Editing an antibody Fv against a MerR-type HTH protein

The target is an HTH merR-type domain-containing protein from Desulfomonile tiedjei, possibly a single domain of it: MRYYGIDFAAHELGVHPSSLRRWEENGLISPERATMGKTTLRIYDQDTMRVLRRAKRLMDTGMSARDAFAQATKEGQQND

The starting antibody Fv: VH: QVQLVQSGAEVKKPGSSVKVSCKASGYRFDKYAINWVRQAPGQGLEWMGRVNAQFGITDYAEKFKKRVTITADKSTSTAYMELSSLRSEDTAVYYCARSEGLVRVFDYWGQGTLVTVSS VL: EIVLTQSPDFQSVTPKEKVTITCSANSAVENIYWYQQKPDQSPKLWVHGASTRESGVPSRFSGSGSGTDFTLTINSLEAEDAATYYCHHYKKHIHTFGGGTKVEIK

In silico complex, binder last:
């Protein structure tokens, strides 16, 4: 239960999973991977989800995704 | 407080291998990746590959994938880069660098390790 | 595979004048990251994203651009800014650097 899959992460953010995939394809984010047997999966841990939630709040205020992720990474060193 | 300390300079013959170490401190080693970036004298930065410290998952630049092996040892908080079949054009400073969280920028760098390949 | 082309390779610039460094990708990208490297030092992350400066980076530095073309600007060059600047992109754990732009004081 320490890791989230893309569907759960998207649900928690209030976005469609395709938004997370698009952000990855566009070079804005790169979620880590875990190995489950022979399968390698995208994972979202609690620290990753904190950054994503911060970025989402910034985007909801009208900030671009690129600026939101840049700022959310900087702010991740300040609080929860 | 975050610190990456690399092994010392090496002089190698063509055809041999080199293994450079990068010892991390001041952070949770298994939460970040370690990247290897080299710089030939007077040249630019060239990314070689990375290792995910938690799961040992690697990604290599196409140019190096047949000659480079990157590993991480969680018990010692140390990453390693081994480059085989050395040539004179492999003479460079080799850096390790930590990848920041979800946005994969290089926020902390080691001091660099000079590897000289000569006959 | 993304290829980043920086220009110029080298600039010698009079103090207090504007410096413009370009980074062009061979296909559209959402973001470029900039690093500063002084002689005999490791690189430092300098501009995060297209327009966000790292803590301690002077306000005379700004990033801009979108699509394939990105710019790092120093609006009034100081002696301490003499360095080589690299652009960087990553996608799905693969990283690419531009060739670098060396900035010197004339």
């Amino acid at each position: 239960m320490r890791y989230y899959g893309i569907d759960f992460a998207a649900h928690e953010l209030g976005v469609h999973p395709s938004s997370l995939r698009r952000w990855e394809e566009n070079g804005l984010i790169s979620p880590e991977r875990a190995t489950m047997g022979k399968t390698t999966l995208r994972i979202y841990d609690q620290d990753t989800m904190r950054v994503l939630r911060r970025a989402k709040r910034l985007m909801d205020t009208g900030m671009s995704a690129r600026d939101a992720f840049a700022q959310a990474t900087k702010e991740g060193q300040q609080n929860d | 407080q975050v610190q990456l300390v690399q092994s010392g300079a090496e002089v190698k013959k063509p055809g041999s291998s080199v293994k450079v170490s990068c010892k991390a401190s001041g952070y949770r080693f298994d939460k970040y990746a370690i990247n290897w970036v080299r710089q030939a004298p007077g040249q630019g930065l060239e990314w070689m590959g990375r290792v995910n410290a938690q799961f040992g998952i690697t990604d290599y630049a196409e140019k190096f994938k047949k000659r480079v092996t990157i590993t991480a040892d969680k018990s010692t908080s140390t990453a390693y880069m081994e480059l085989s079949s050395l040539r004179s054009e492999d003479t460079a400073v080799y850096y390790c660098a930590r990848s920041e969280g979800l946005v994969r920028v290089f926020d902390y760098w080691g001091q660099g390790t000079l590897v000289t390949v000569s006959s | 595979e993304i290829v980043l082309t920086q220009s110029p390779d080298f600039q010698s610039v009079t103090p207090k004048e504007k410096v413009t460094i370009t980074c062009s990708a061979n296909s559209a990208v959402e973001n470029i990251y900039w690093y500063q490297q002084k002689p005999d030092q490791s690189p430092k992350l300098w501009v995060h994203g297209a327009s966000t400066r790292e803590s301690g980076v002077p306000s005379r530095f700004s990033g801009s651009g979108s699509g394939t073309d990105f710019t790092l600007t120093i609006n009034s060059l100081e002696a301490e800014d003499a360095a080589t600047y690299y652009c960087h992109h990553y996608k799905k754990h693969i990283h690419t650097f531009g060739g670098g732009t060396k900035v010197e004081i004339k």

Binder residues are marked HC (heavy chain) or LC (light chain) and numbered sequentially along each chain, not by an antibody scheme. Every structure and binding outcome here comes from computation rather than experiment.

At the centre of the starting site, HC L102 in CDR-H3 nestles among target I29, P31, T48, V51 and L52. Nearby, HC R50 and R104 form salt bridges with target E32, while CDR-L3 lysines pair with target E25. Each design edits the incumbent, the best design so far.

1. N to K at HC position 52, with H to Y at LC position 93, is expected to give a much weaker binder. The asparagine and histidine hydrogen-bond to target S30, E32 and R33 between them. Larger side chains may disrupt that network, but the variant cannot be placed reliably, so the cause is uncertain.

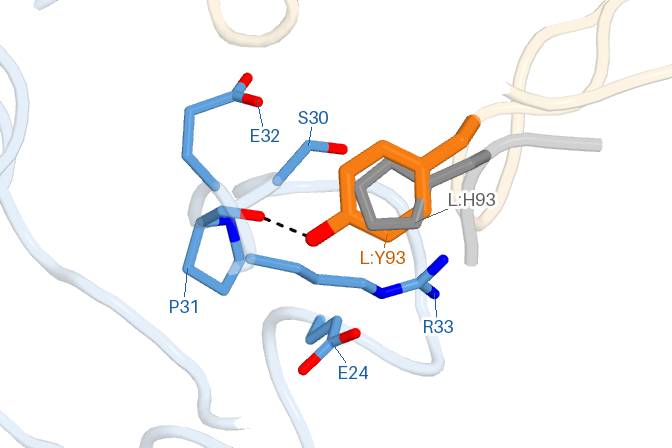
H to Y at LC position 93 near target S30 and R33, with the old side chain gray, the new one orange and target residues blue. In every panel, a dashed line is a polar contact in that particular model; a bond that most other predictions lack is treated as absent in the text.

2. F to V at HC position 55 makes an expected weaker binder. This CDR-H2 ring rests on target Y3 and A34, whereas valine only grazes target R33. Two hydrogen bonds to R33 also disappear, suggesting that the ring helps seat its neighbours.

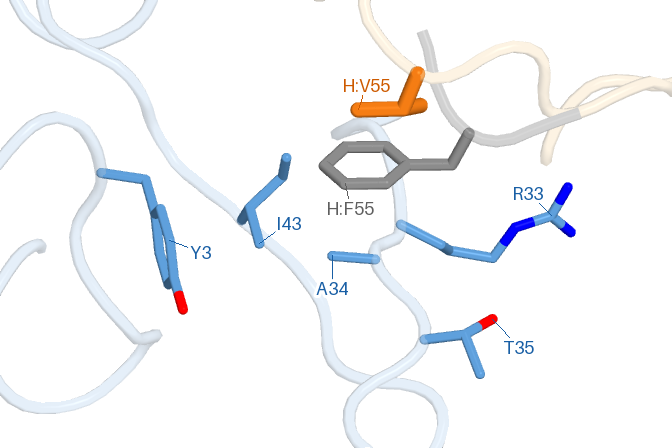
F to V at HC position 55, near target Y3, R33 and A34.

3. With Q to R at HC position 54 and T to L at LC position 52, the design is expected to be a stronger binder and becomes the incumbent. Arginine trades a hydrogen bond to target Y3 for packing on M1 and salt bridges with the acidic pair D45 and D47. Leucine extends CDR-L2 packing from target A70 to Q71. Either edit could supply the gain.

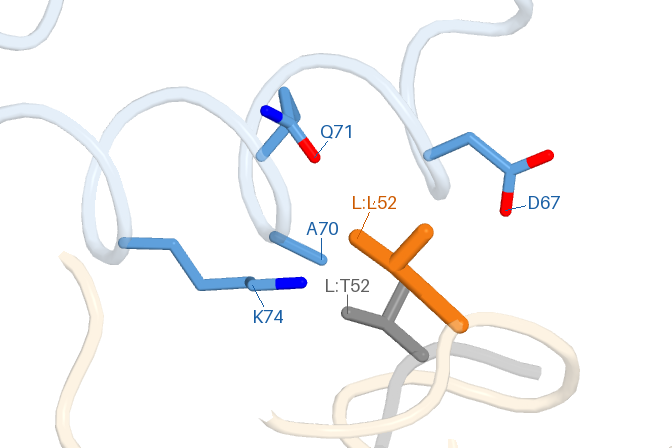
T to L at LC position 52, near target A70 and Q71.

4. This design combines G to M at HC position 101, E to F at LC position 30 and Y to F at LC position 90. Expected binding is about the same, so the incumbent stays. Methionine, like glycine, hardly reaches the target. Both phenylalanines pack around target L28, but hydrogen bonds to the target backbone at N26 and L28 are lost.

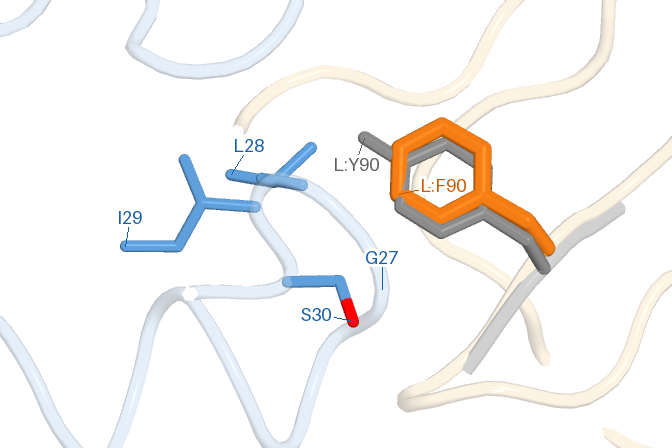
Y to F at LC position 90, beside target G27 through S30.

5. D to Y at HC position 107 and G to E at LC position 49 are expected to make a much weaker binder. Tyrosine packs against target T73 and Q77 but loses aspartate's hydrogen bond to Q77, while glutamate gains a salt bridge with target R66. These contacts do not explain so large a drop.

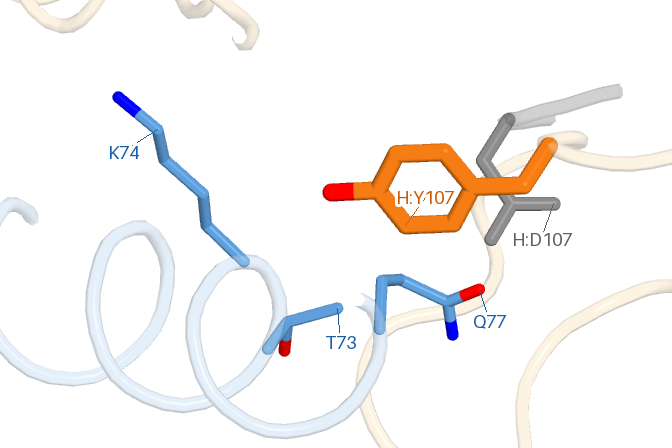
D to Y at HC position 107, near target T73 and Q77.

6. After I to W at HC position 57, a weaker binder is expected. Isoleucine only skims the target, while tryptophan presses on target E32 and A34. Its bulk may disturb the polar network around E32, so added contact need not help.

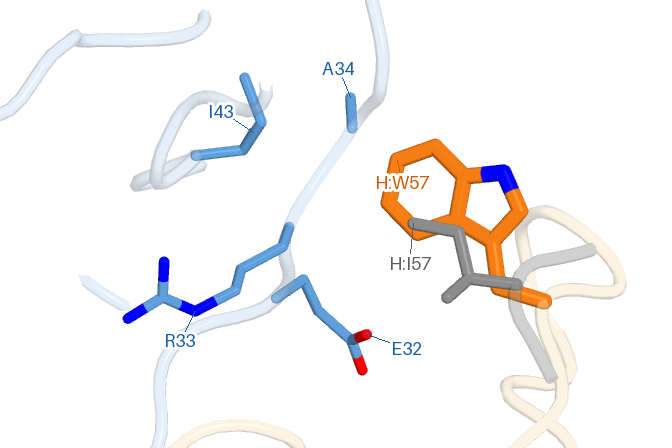
I to W at HC position 57, near target E32 and A34.

7. The edits are Y to N at HC position 32, V to L at HC position 103 and Y to F at LC position 90. The result is expected to be a weaker binder. Leucine keeps valine's packing on target F69 and T73, but removing the tyrosines costs hydrogen bonds to target D80 and the L28 backbone, plus some packing. Those losses may account for the decline.

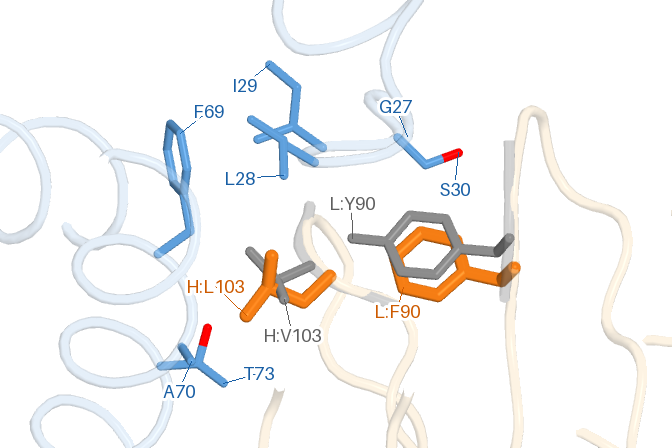
V to L at HC position 103 and Y to F at LC position 90, with target S30, F69 and T73.

8. F to Y at HC position 55 is expected to give a stronger binder, the new incumbent. The ring still lies against target M1 and I43, and its added hydroxyl hydrogen-bonds to target D45. With no other edit present, that bond is the likely source of the gain.

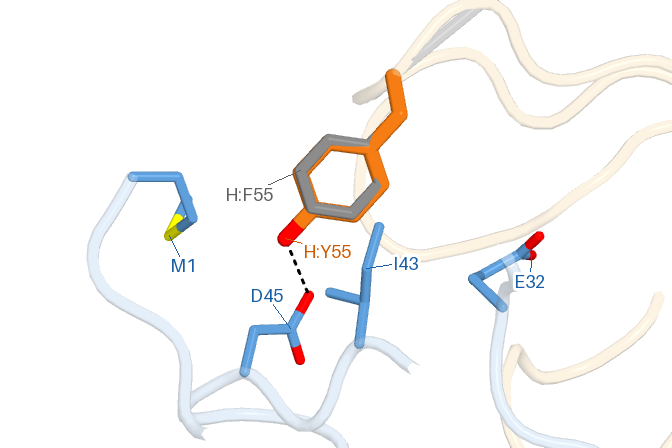
F to Y at HC position 55, near target M1, I43 and D45.

9. Together, G to D at HC position 101, L to P at HC position 102 and L to T at LC position 52 yield an expected much weaker binder. Aspartate brings negative charge close to target E32. Proline remains in the hydrophobic patch but loses target P31, and threonine gives up packing on target A70 and Q71. All three could contribute.

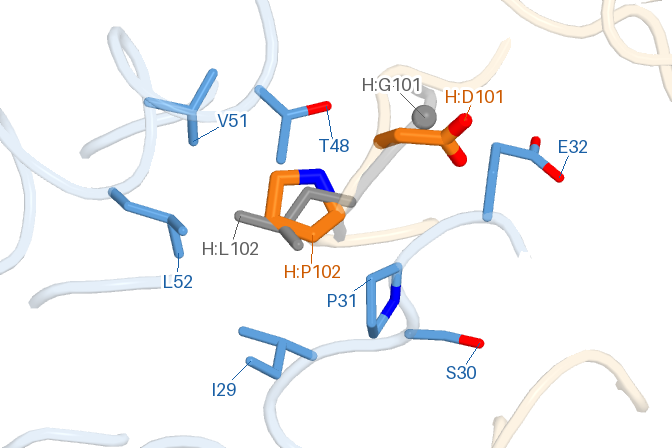
L to P at HC position 102 and G to D at HC position 101, with target I29, P31 and E32.

10. E to W at LC position 30 leaves expected binding essentially unchanged and is not kept. Tryptophan retains packing on target N26 and L28, still hydrogen-bonds to N26 and also reaches R22. This CDR-L1 position seems to accept bulk without rewarding it.

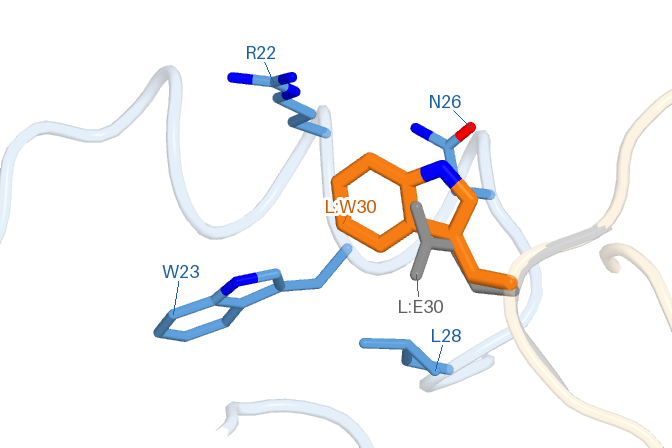
E to W at LC position 30, near target R22, N26 and L28.

11. V to G at HC position 103 comes with R to F at LC position 53 and H to P at LC position 89. A much weaker binder is expected. In the incumbent, valine covers target F69 and T73, the arginine's backbone bonds to target K74, and histidine scarcely meets target G27. Glycine and proline may upset the loops, but no dependable model of the complex emerges.

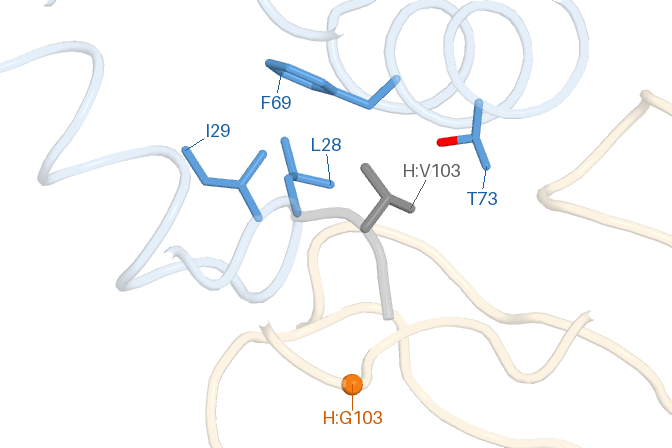
V to G at HC position 103, laid onto the incumbent's pose near target F69 and T73.

12. With R to D at HC position 98 and R to N at LC position 53, the design is expected to be a much weaker binder. Asparagine preserves the backbone bond to target K74, and HC position 98 loses only a glancing contact with target Q77. These contacts explain little, though reversing a charge at the base of CDR-H3 might reshape that loop.

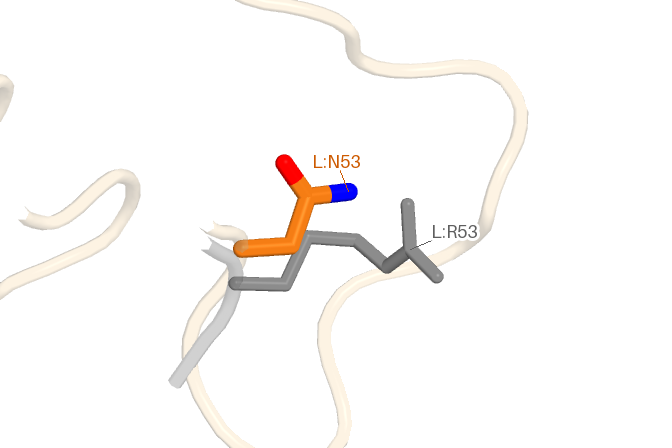
R to N at LC position 53, with no target residue close enough to draw.

13. E to P at HC position 100, S to T at LC position 51 and Y to F at LC position 90 are expected to make a stronger binder, which becomes the incumbent. Proline keeps the packing on target T73, threonine loses a hydrogen bond to target D67, and phenylalanine packs on target L28 instead of bonding to its backbone. Proline may stiffen CDR-H3, but no edit is isolated, and the same phenylalanine appears in designs 4 and 7 without a gain.

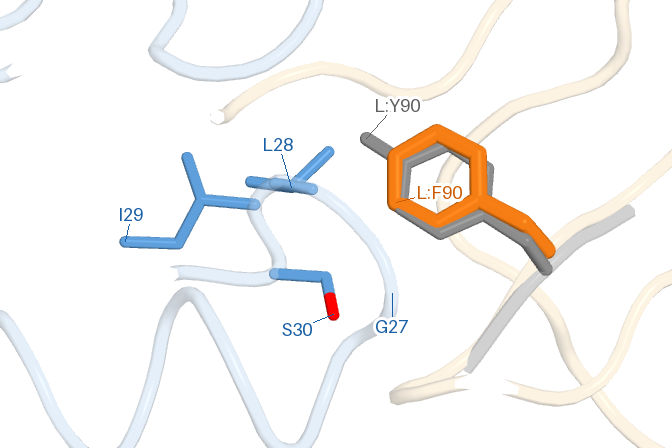
Y to F at LC position 90, beside target L28, I29 and S30.

14. The LC receives E to V at position 30, N to V at position 31 and K to G at position 92. An equivalent binder is expected, and the incumbent stands. Both valines now touch target L28 and R66, while glycine loses the salt bridge with target E25 but keeps the backbone bond to S30.

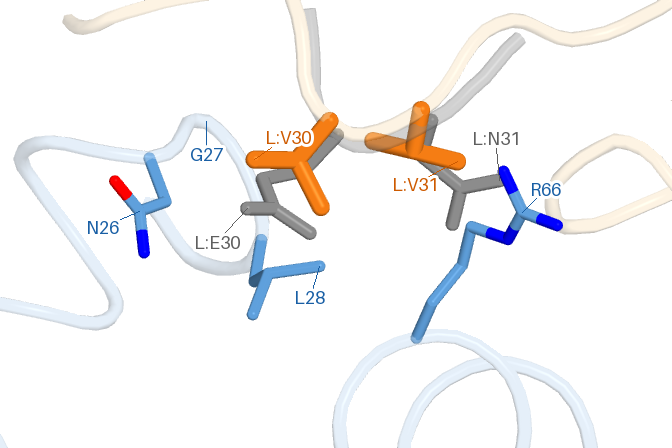
E to V at LC position 30 and N to V at LC position 31, near target N26, L28 and R66.

15. Combining R to N at HC position 50, D to M at HC position 107 and K to G at LC position 92 gives an expected weaker binder. Salt bridges with target E32 and E25 vanish, and methionine touches target Q77 without aspartate's hydrogen bond. Since design 14 tolerates the glycine, the HC edits are the likelier cause.

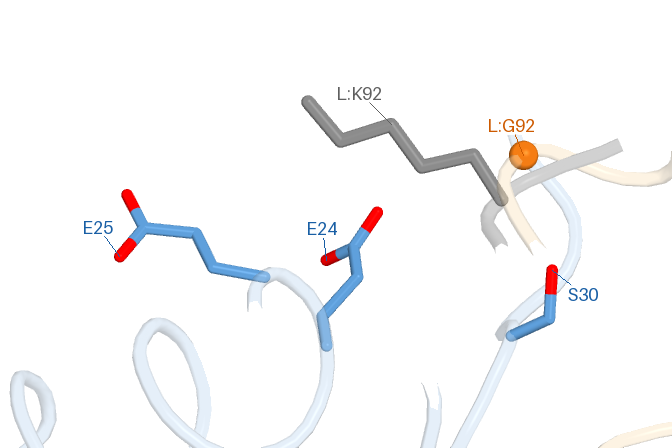
K to G at LC position 92, near target E24, E25 and S30.

16. N to V at LC position 31 and K to G at LC position 92 are expected to leave binding about level, so neither is kept. Valine again adds target L28 to the R66 contact, and glycine drops the bridge with target E25. The effects may cancel, or both may be small.

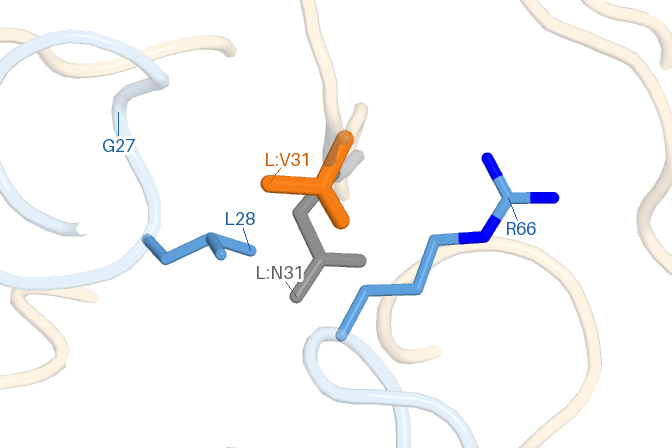
N to V at LC position 31, near target L28 and R66.

The best overall is design 13, expected to be a much stronger binder than the start, with a confidently modelled interface. It carries HC R54, Y55 and P100 with LC T51, L52 and F90.

Its sequence: VH: QVQLVQSGAEVKKPGSSVKVSCKASGYRFDKYAINWVRQAPGQGLEWMGRVNARYGITDYAEKFKKRVTITADKSTSTAYMELSSLRSEDTAVYYCARSPGLVRVFDYWGQGTLVTVSS VL: EIVLTQSPDFQSVTPKEKVTITCSANSAVENIYWYQQKPDQSPKLWVHGATLRESGVPSRFSGSGSGTDFTLTINSLEAEDAATYYCHHFKKHIHTFGGGTKVEIK

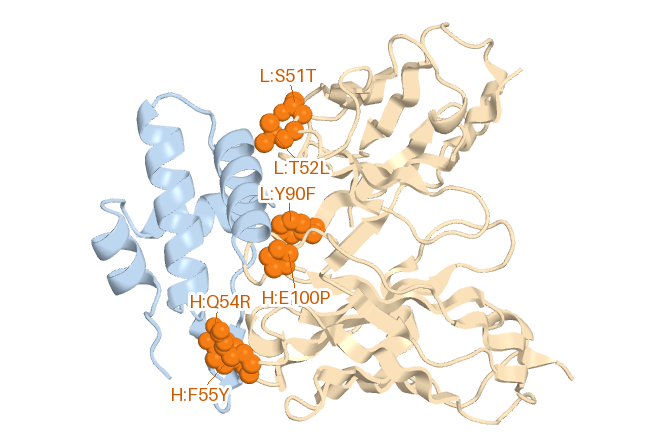
The whole final complex, with the target pale blue, the binder pale orange and side chains that differ from the start as orange spheres.

The predictions favor a hydrophobic CDR-H3 tip, with HC L102 in the patch around target I29 and V51, and HC V103 on target F69 and T73. Around it, they favor positive charge facing the target's acids: HC R50 and R104 at E32, and HC R54 at D45 and D47. The clearest single preference is tyrosine at HC position 55, offering a ring to target I43 and a hydroxyl to D45. HC P100 and nonpolar LC L52 and F90 have support only in combination, while LC positions 30, 31 and 92 appear tolerant.

They disfavor a small side chain at HC position 55 and tryptophan at HC position 57. Less directly, the combined edits argue against placing an acid beside target E32, putting proline at HC position 102 or glycine at 103, reversing the charge of HC R98, and giving up the hydrogen bonds of HC Y32, N52 and D107.